A binder for this site on the OsmC family protein from Gaiella sp. has to satisfy two kinds of chemistry at once: a helix rich in glutamates and, beside it, strands that expose both greasy and polar side chains.

Target sequence: MSTRTKSFDYAVSVDETWDARSDRGGGVLPGAEEASWTPEHLLLAALVRCTLTSLRHHCVRAGIVLTASASAHGVVTRREVDGRYAFVLVSVEANVSFDPKPDEAAVAELLEKGERDCFIGASLLPSPIYAWRVA

Starting 88-residue minibinder: GFESEYRRIRSDLEDLERRVRAGGNVHEIIDAIGRINLDLKRFRAAARDASGSMSSSTRLKVYRMIKRLAEYLFELYKMTVELIKRQQ

Structure prediction before any mutation:
């Protein structure tokens, strides 16, 4: 068994027009959409997609097809400890179904792994609060 | 064991609910949510680590405990968001 730690690196740039580009290509995240797609919205979108990607990874390894949708919510306010504004509450609400459907304990284990292995969720100071609706 | 941890976390959630319903200090409520969420994460990790040594019925019982606590915490999260809105 290898004891070698894996690393994953990601890069994004923002230019003078505020257009964002990833190191993976895929076009441009337009700067013109900033008023609607605030940095806070992008963080919440990243959290949802990371959570579902993490869960799907574990489902694939178990031979299960995941169907899922989710939303995230967050509150930014002044923290008492340092007086700085930051996210203080973050949540993910998801509807999921599995094919073939595992037993209830196996579902719970898949969901725990999905939460555990989400890089974005693990990086947030307020750990996200999850609500799962299983079909 | 898992039953005593369930009762401890549930008791903390019941205390938190009383604070939220009373319109208590939002910062203290937010801090309590964070601590309870961390305890619940540790409970789930312990259940995962022990799952290979549990009978099927024990595994199911433990995961239902976890599910109940998670649902309760999420309801209190939603109530807290409403409390924050009312105080702004």
């Amino acid at each position: 068994m290898s004891t070698r730690t894996k690393s994953f690196d990601y890069a994004v740039s923002v230019d003078e027009t505020w257009d964002a580009r990833s190191d993976r290509g895929g076009g441009v995240l337009p700067g013109a959409e900033e008023a609607s797609w605030t940095p806070e919205h992008l963080l919440l979108a990243a959290l949802v997609r990371c959570t579902l990607t993490s869960l799907r990874h574990h489902c694939v390894r178990a031979g299960i097809v995941l169907t899922a949708s989710a939303s995230a919510h967050g509150v930014v306010t002044r923290r008492e400890v340092d007086g700085r504004y930051a996210f203080v509450l973050v949540s993910v609400e998801a509807n999921v179904s599995f094919d073939p459907k595992p037993d209830e304990a196996a579902v719970a284990e898949l969901l725990e792994k999905g939460e555990r292995d989400c890089f974005i969720g693990a990086s947030l100071l307020p750990s996200p609060i999850y609500a799962w609706r299983v079909a | 064991g898992f039953e005593s941890e369930y009762r401890r976390i549930r008791s903390d959630l019941e205390d938190l609910e009383r604070r939220v319903r009373a319109g208590g200090n939002v910062h203290e409520i937010i801090d309590a949510i964070g601590r309870i969420n961390l305890d619940l994460k540790r409970f789930r990790a312990a259940a995962r680590d022990a799952s290979g040594s549990m009978s099927s019925s024990t595994r199911l019982k433990v995961y239902r405990m976890i599910k109940r606590l998670a649902e309760y915490l999420f309801e209190l999260y939603k109530m807290t968001v409403e409390l924050i809105k009312r105080q702004q």

All structures and binding outcomes here are computed, not measured. The binder meets the target with helices 2 and 3. Each candidate mutates the running best, initially the starting design. Mutated residues are the binder's, and the partners they touch are the target's.

## Candidate 1: R48E+L60K+F74I

R48 forms a salt bridge with E112, L60 rests on E104, and F74 covers S91, E93, I129 and A131. This variant is predicted to bind far more weakly than the running best. E48 puts like charge beside E112, K60 only grazes E104, and I74 keeps just I129 and A131. Repulsion and lost packing may both contribute.

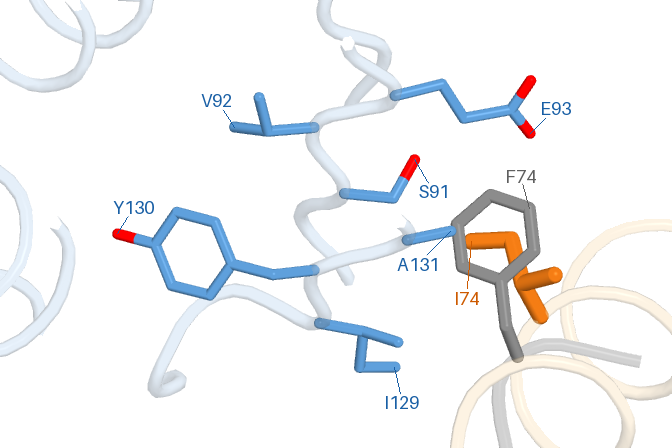
F74I, with the old side chain gray, the new one orange, and target residues including S91, E93, I129 and A131 blue. The close-ups each come from a single predicted structure, whose polar contacts are dashed; some don't hold up in repeat predictions, and the text doesn't count them.

## Candidate 2: Y63N+I84V

Y63 lies across A105, A108 and E109, hydrogen bonding to the last; I84 brushes V75 and L89. Carrying Y63N+I84V, the binder is predicted to attach less firmly. N63 reaches only A108, and V84 stays marginal. Losing the ring's coverage of the target helix is the likelier cause.

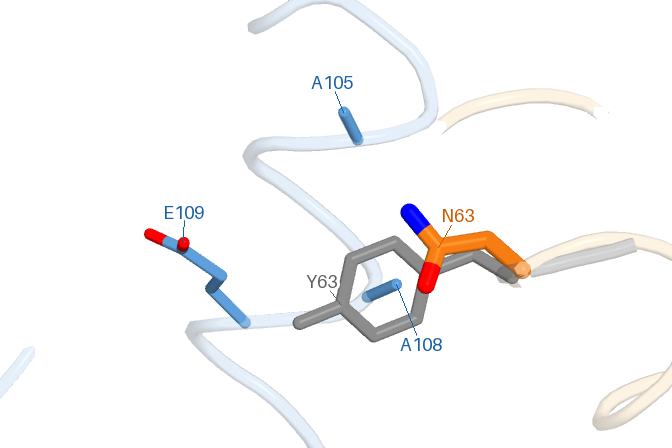
Y63N with target A105, A108 and E109.

## Candidate 3: R59L+L60W+L73F

R59 touches A105 and pairs with E109, L60 contacts E104, and L73 sits on I129. The change hurts predicted binding. L59 keeps A105, W60 hydrogen bonds to E104, and F73 stays on I129. However, the E109 salt bridge disappears, as does that between binder R64 and E104, which could explain the decline.

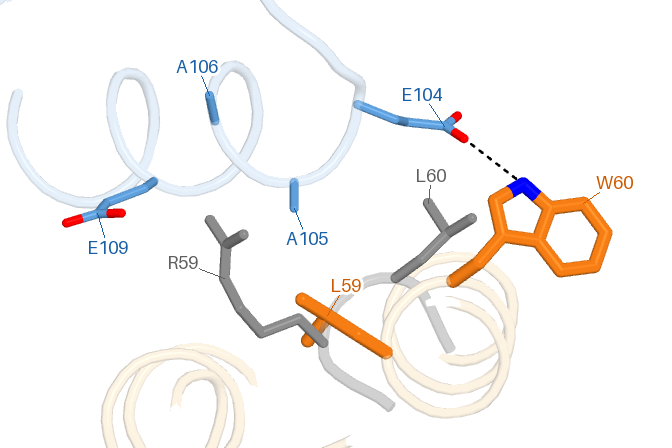
R59L+L60W with target E104, A105 and E109.

## Candidate 4: R48Q+I84A

R48 pairs with E112, while I84 has only glancing contacts. Predicted affinity after R48Q+I84A is greatly reduced. Q48 skims E112 and K113, and A84 has no stable partner. Neutral glutamine cannot replace a salt bridge, which probably matters more than shortening position 84.

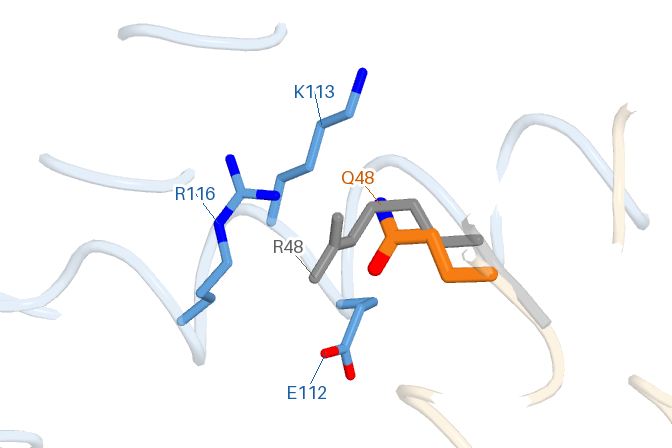
R48Q with target E112, K113 and R116.

## Candidate 5: H27Q+R48Q+Y77L

H27 leans on E80, and R48 pairs with E112. Y77 hydrogen bonds to H73 and S91 and packs against L89, V90, S91 and I129. With these mutations, the modelled complex seems much more loosely bound. Q27 adds a hydrogen bond to the E80 backbone, but Q48 loses the salt bridge and L77 retains only packing on S91 and I129. Either loss could be responsible.

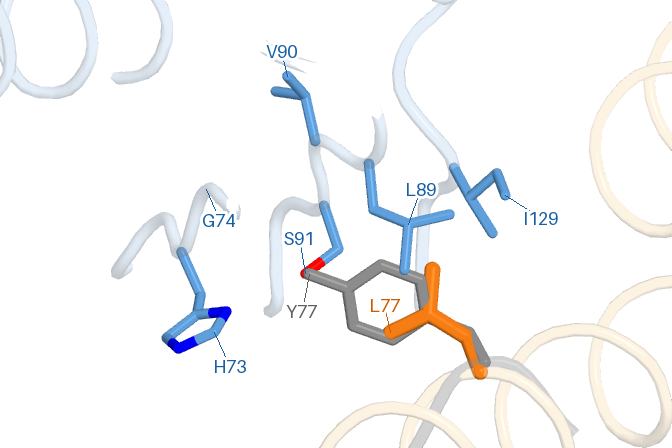
Y77L with target H73, L89, V90, S91 and I129.

## Candidate 6: R64M+I84D

R64 forms a salt bridge with E104, and I84 lies at the fringe of V75 and L89. The predicted effect on the binder's hold: far looser. No reliable bound arrangement emerges, so the new contacts are unknown. Removing a charge pair and placing a carboxylate near greasy residues are both plausible costs.

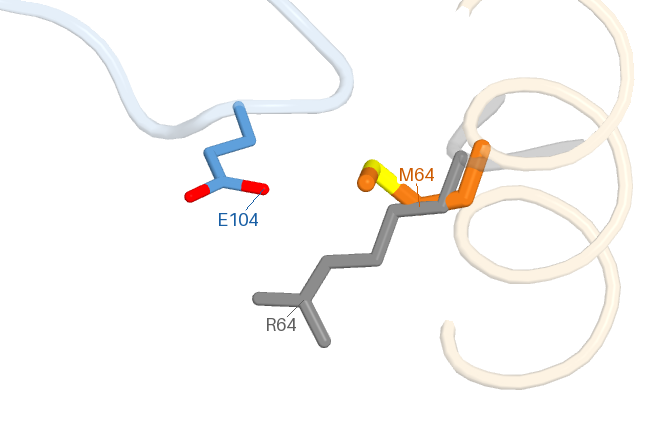
R64M with target E104.

## Candidate 7: Y77F

Y77 combines ring packing on the strands with hydrogen bonds to H73 and S91. The Y77F variant is predicted to show weaker binding than the running best. F77 still packs against H73, L89, S91 and I129, but makes no hydrogen bonds. Since only the hydroxyl is removed, that group appears to matter in its own right.

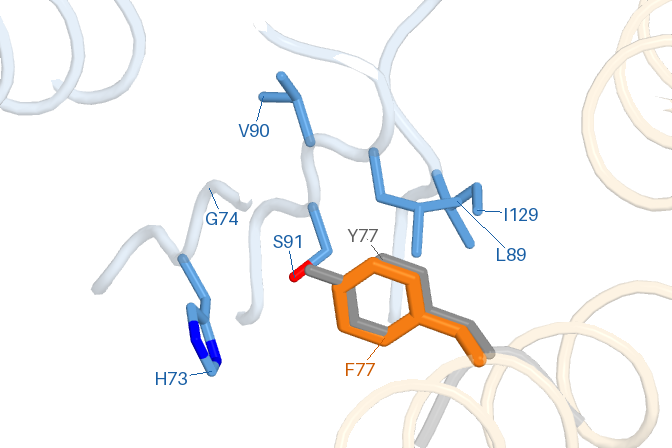
Y77F with target H73, L89, S91 and I129.

## Candidate 8: I30T+I33T+Q88Y

I30 covers V88 and L89, I33 also meets L89, and Q88 just brushes target T77. Carrying all three mutations, the binder is expected to attach less firmly. Each keeps its partners, so the contacts offer no clear explanation. Smaller, more polar threonines may bury this greasy patch less well.

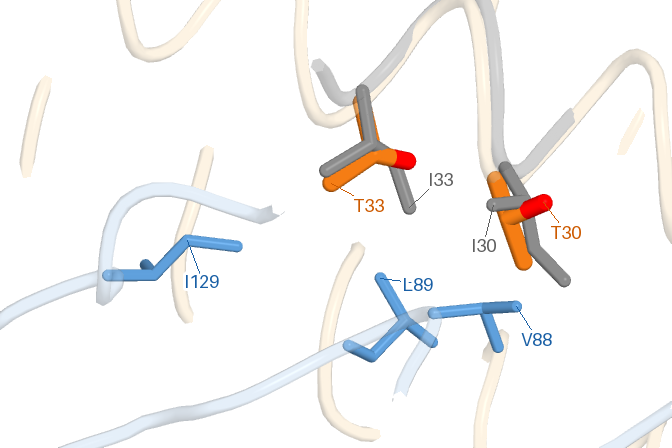
I30T+I33T with target V88, L89 and I129.

## Candidate 9: L73Y

Binder L73 rests against I129. The L73Y change badly hurts predicted binding. Y73 still touches I129, and the few shifts elsewhere, such as binder R64 no longer packing on E104, hardly explain so large a drop. An aromatic ring may fit poorly here, consistent with L73F in candidate 3.

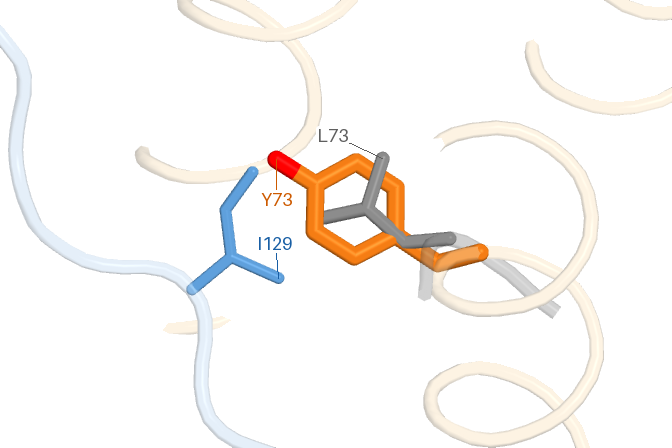
L73Y with target I129.

## Candidate 10: H27S+A45H+Y77S

H27 contacts E80, A45 has no regular partner, and Y77 spans the strands from H73 to I129. Predicted affinity after these mutations is reduced. S27 keeps E80 and H45 gains a hydrogen bond to E112, but S77 only grazes L89 and I129. Serine has a hydroxyl, yet seems too short to stand in for tyrosine.

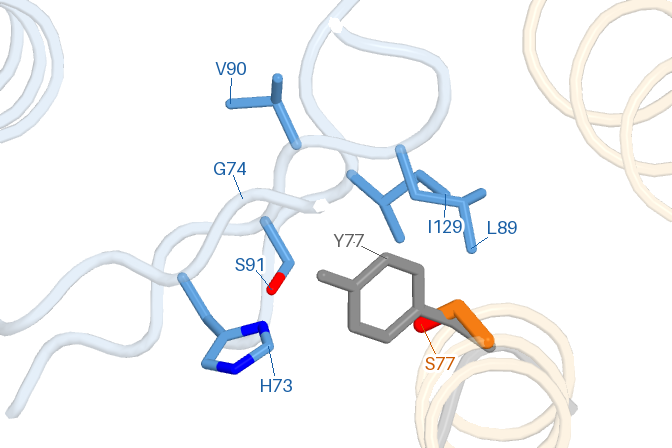
Y77S with target H73, L89, S91 and I129.

## Candidate 11: I33E+K41R+V81I

I33 packs against L89, K41 hydrogen bonds to S127, and V81 touches target H73. With I33E+K41R+V81I, the modelled complex seems much more loosely bound. R41 trades S127 for a salt bridge with E115, I81 keeps H73, and E33 scarcely meets L89 and I129. A charge facing those hydrophobic residues is the leading suspect.

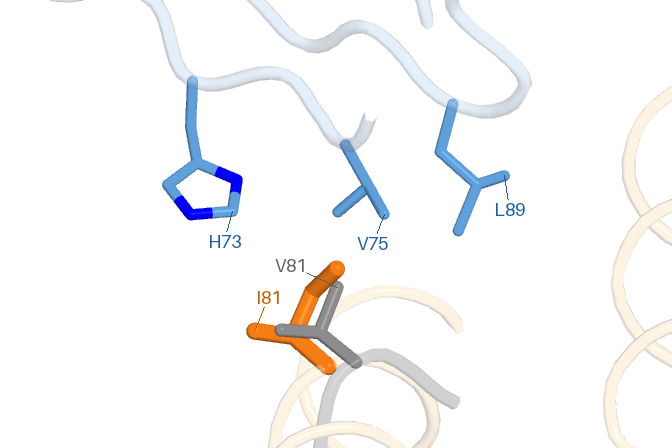
V81I with target H73, V75 and L89.

## Candidate 12: I30M+I33W+Y77L

I30, I33 and Y77 converge on L89, and Y77 also hydrogen bonds to H73 and S91. The expected effect on the binder's hold: far looser. The binder's placement is too uncertain to read contacts from. Tryptophan may crowd the patch, while leucine lacks the tyrosine's hydroxyl.

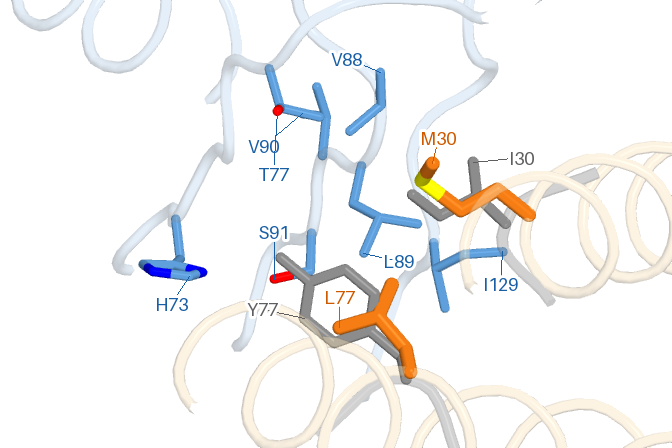
Y77L+I30M with target H73, V88, L89, S91 and I129.

## Candidate 13: I30S+R44D+R59K

I30 covers V88 and L89, R44 pairs with E115, and R59 pairs with E109. This variant is expected to bind far more weakly than the running best. S30 loses V88, D44 hardly reaches E112, and K59 has no lasting contact. Binder K41 takes over E115 at the expense of S127, apparently too little to offset these losses.

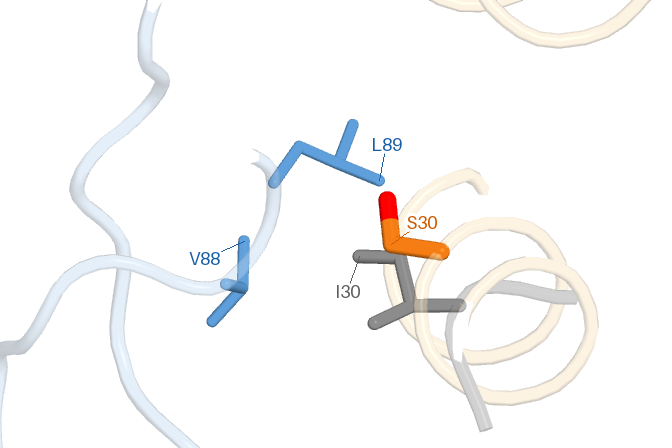
I30S with target V88 and L89.

## Candidate 14: K41Y+Y63D

K41 hydrogen bonds to S127, and Y63 covers A105, A108 and E109. Carrying K41Y+Y63D, the binder is predicted to attach much less firmly. Y41 finds no stable partner, and D63 touches only A108. As with asparagine, the ring's coverage is gone, and negative charge near the glutamates may add to the cost.

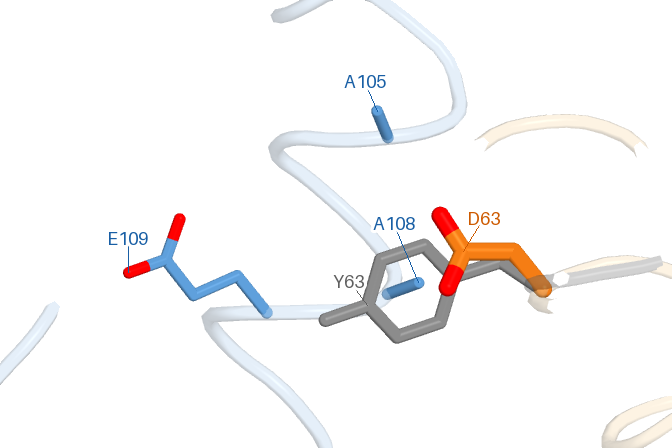
Y63D with target A105, A108 and E109.

## Candidate 15: F74Y

F74 lies over S91, E93, I129 and A131. The F74Y change helps predicted binding, and this candidate becomes the running best. Y74 packs against I129 and A131, while binder N37 gains packing on I129 and Y77 on H73. Those gains also occur in candidate 1, so they do not explain the result. Keeping the ring while adding a hydroxyl may suit this partly polar surface.

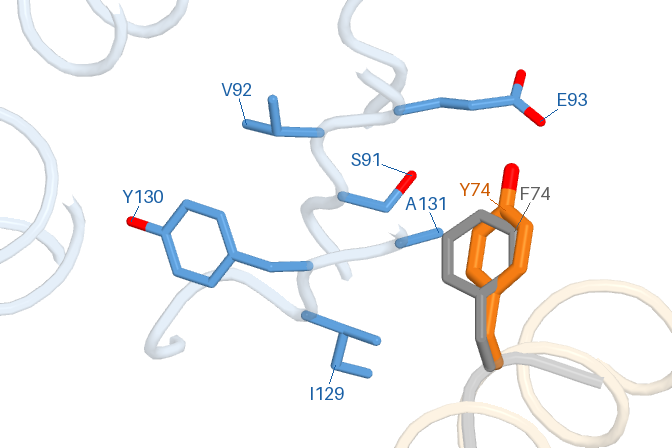
F74Y with target S91, E93, I129 and A131.

## Candidate 16: Q88D

In the running best, binder Q88 has no consistent target contact. Predicted affinity after Q88D is essentially unchanged, and the mutation is not kept. D88 finds no partner either, suggesting that this terminal position lies outside the working interface.

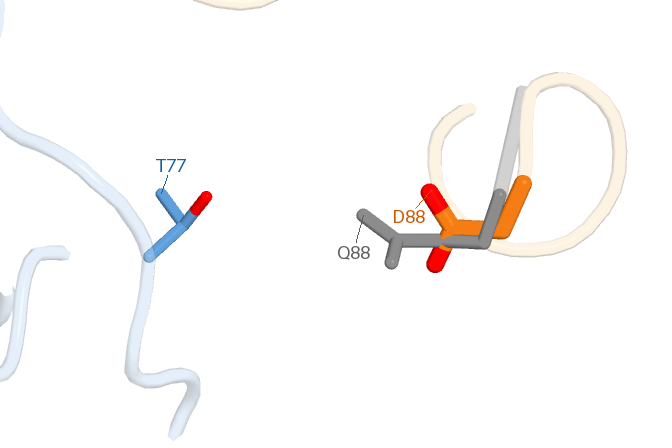
Q88D with target T77.

## Candidate 17: N25R+R44K

N25 sits in a loop without a steady partner; R44 packs against E112 and pairs with E115. With N25R+R44K, the modelled complex seems more tightly bound, and both mutations join the running best. K44 preserves arginine's contacts, R25 makes none that persist, and binder K41 loses S127. The contacts do not account for the gain, though extra positive charge may suit this acidic site.

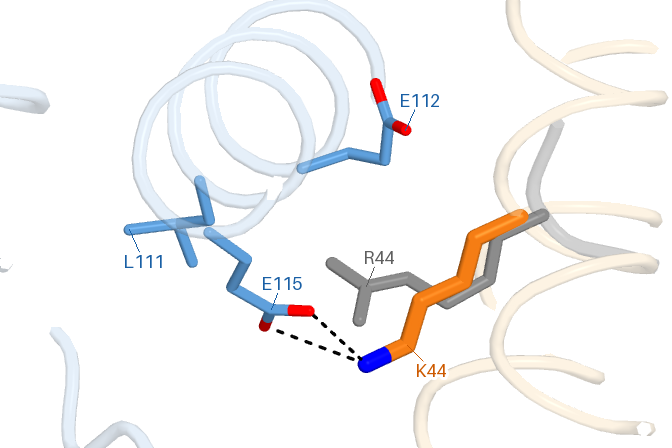
R44K with target L111, E112 and E115.

## Candidate 18: H27W+M65N+K85R

H27 now packs against E80 and hydrogen bonds to it, while M65 and K85 have no regular partners. The predicted effect on the binder's hold: tighter, so all three are kept. W27 packs on E80 without the hydrogen bond, N65 remains without a partner, and R85 grazes H73. Binder D31 also stops approaching the like-charged E80. That relief or the broader ring may help, but no mutation is isolated.

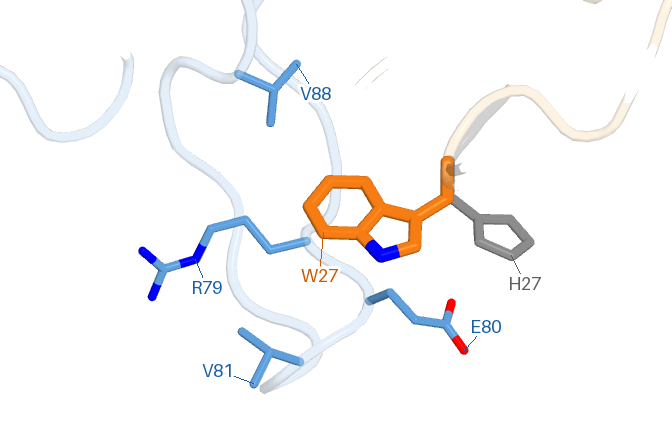
H27W with target R79, E80, V81 and V88.

## What the target wants

The overall best is candidate 18, carrying N25R+H27W+R44K+M65N+F74Y+K85R. It is predicted to bind much more strongly than the start, with a confidently modelled interface.

Final sequence: GFESEYRRIRSDLEDLERRVRAGGRVWEIIDAIGRINLDLKRFKAAARDASGSMSSSTRLKVYRNIKRLAEYLYELYKMTVELIRRQQ

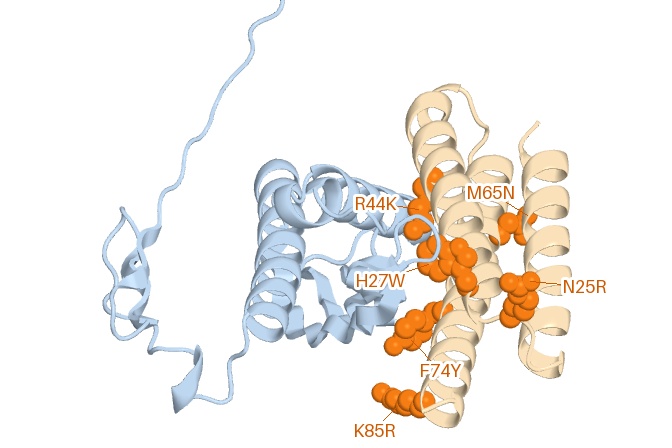
The final complex, with the target pale blue, the binder pale orange and side chains that differ from the start as orange spheres.

On the target's strands, the predictions favor tyrosine at binder position 77, hydrogen bonding to H73 and S91, tyrosine at 74 over I129 and A131, and leucine rather than tyrosine at 73. Single mutations support these choices. Combined mutations suggest keeping binder I30 and I33 against the V88 and L89 patch.

Along the acidic helix, the predictions favor positive side chains: binder K44 for E115, R48 for E112, R59 for E109 and R64 for E104, with Y63 lying across A105, A108 and E109. This evidence also comes from combined mutations. The predictions disfavor neutralizing or reversing those charges, shrinking Y63 or Y77, and putting polar or charged residues against the greasy patch.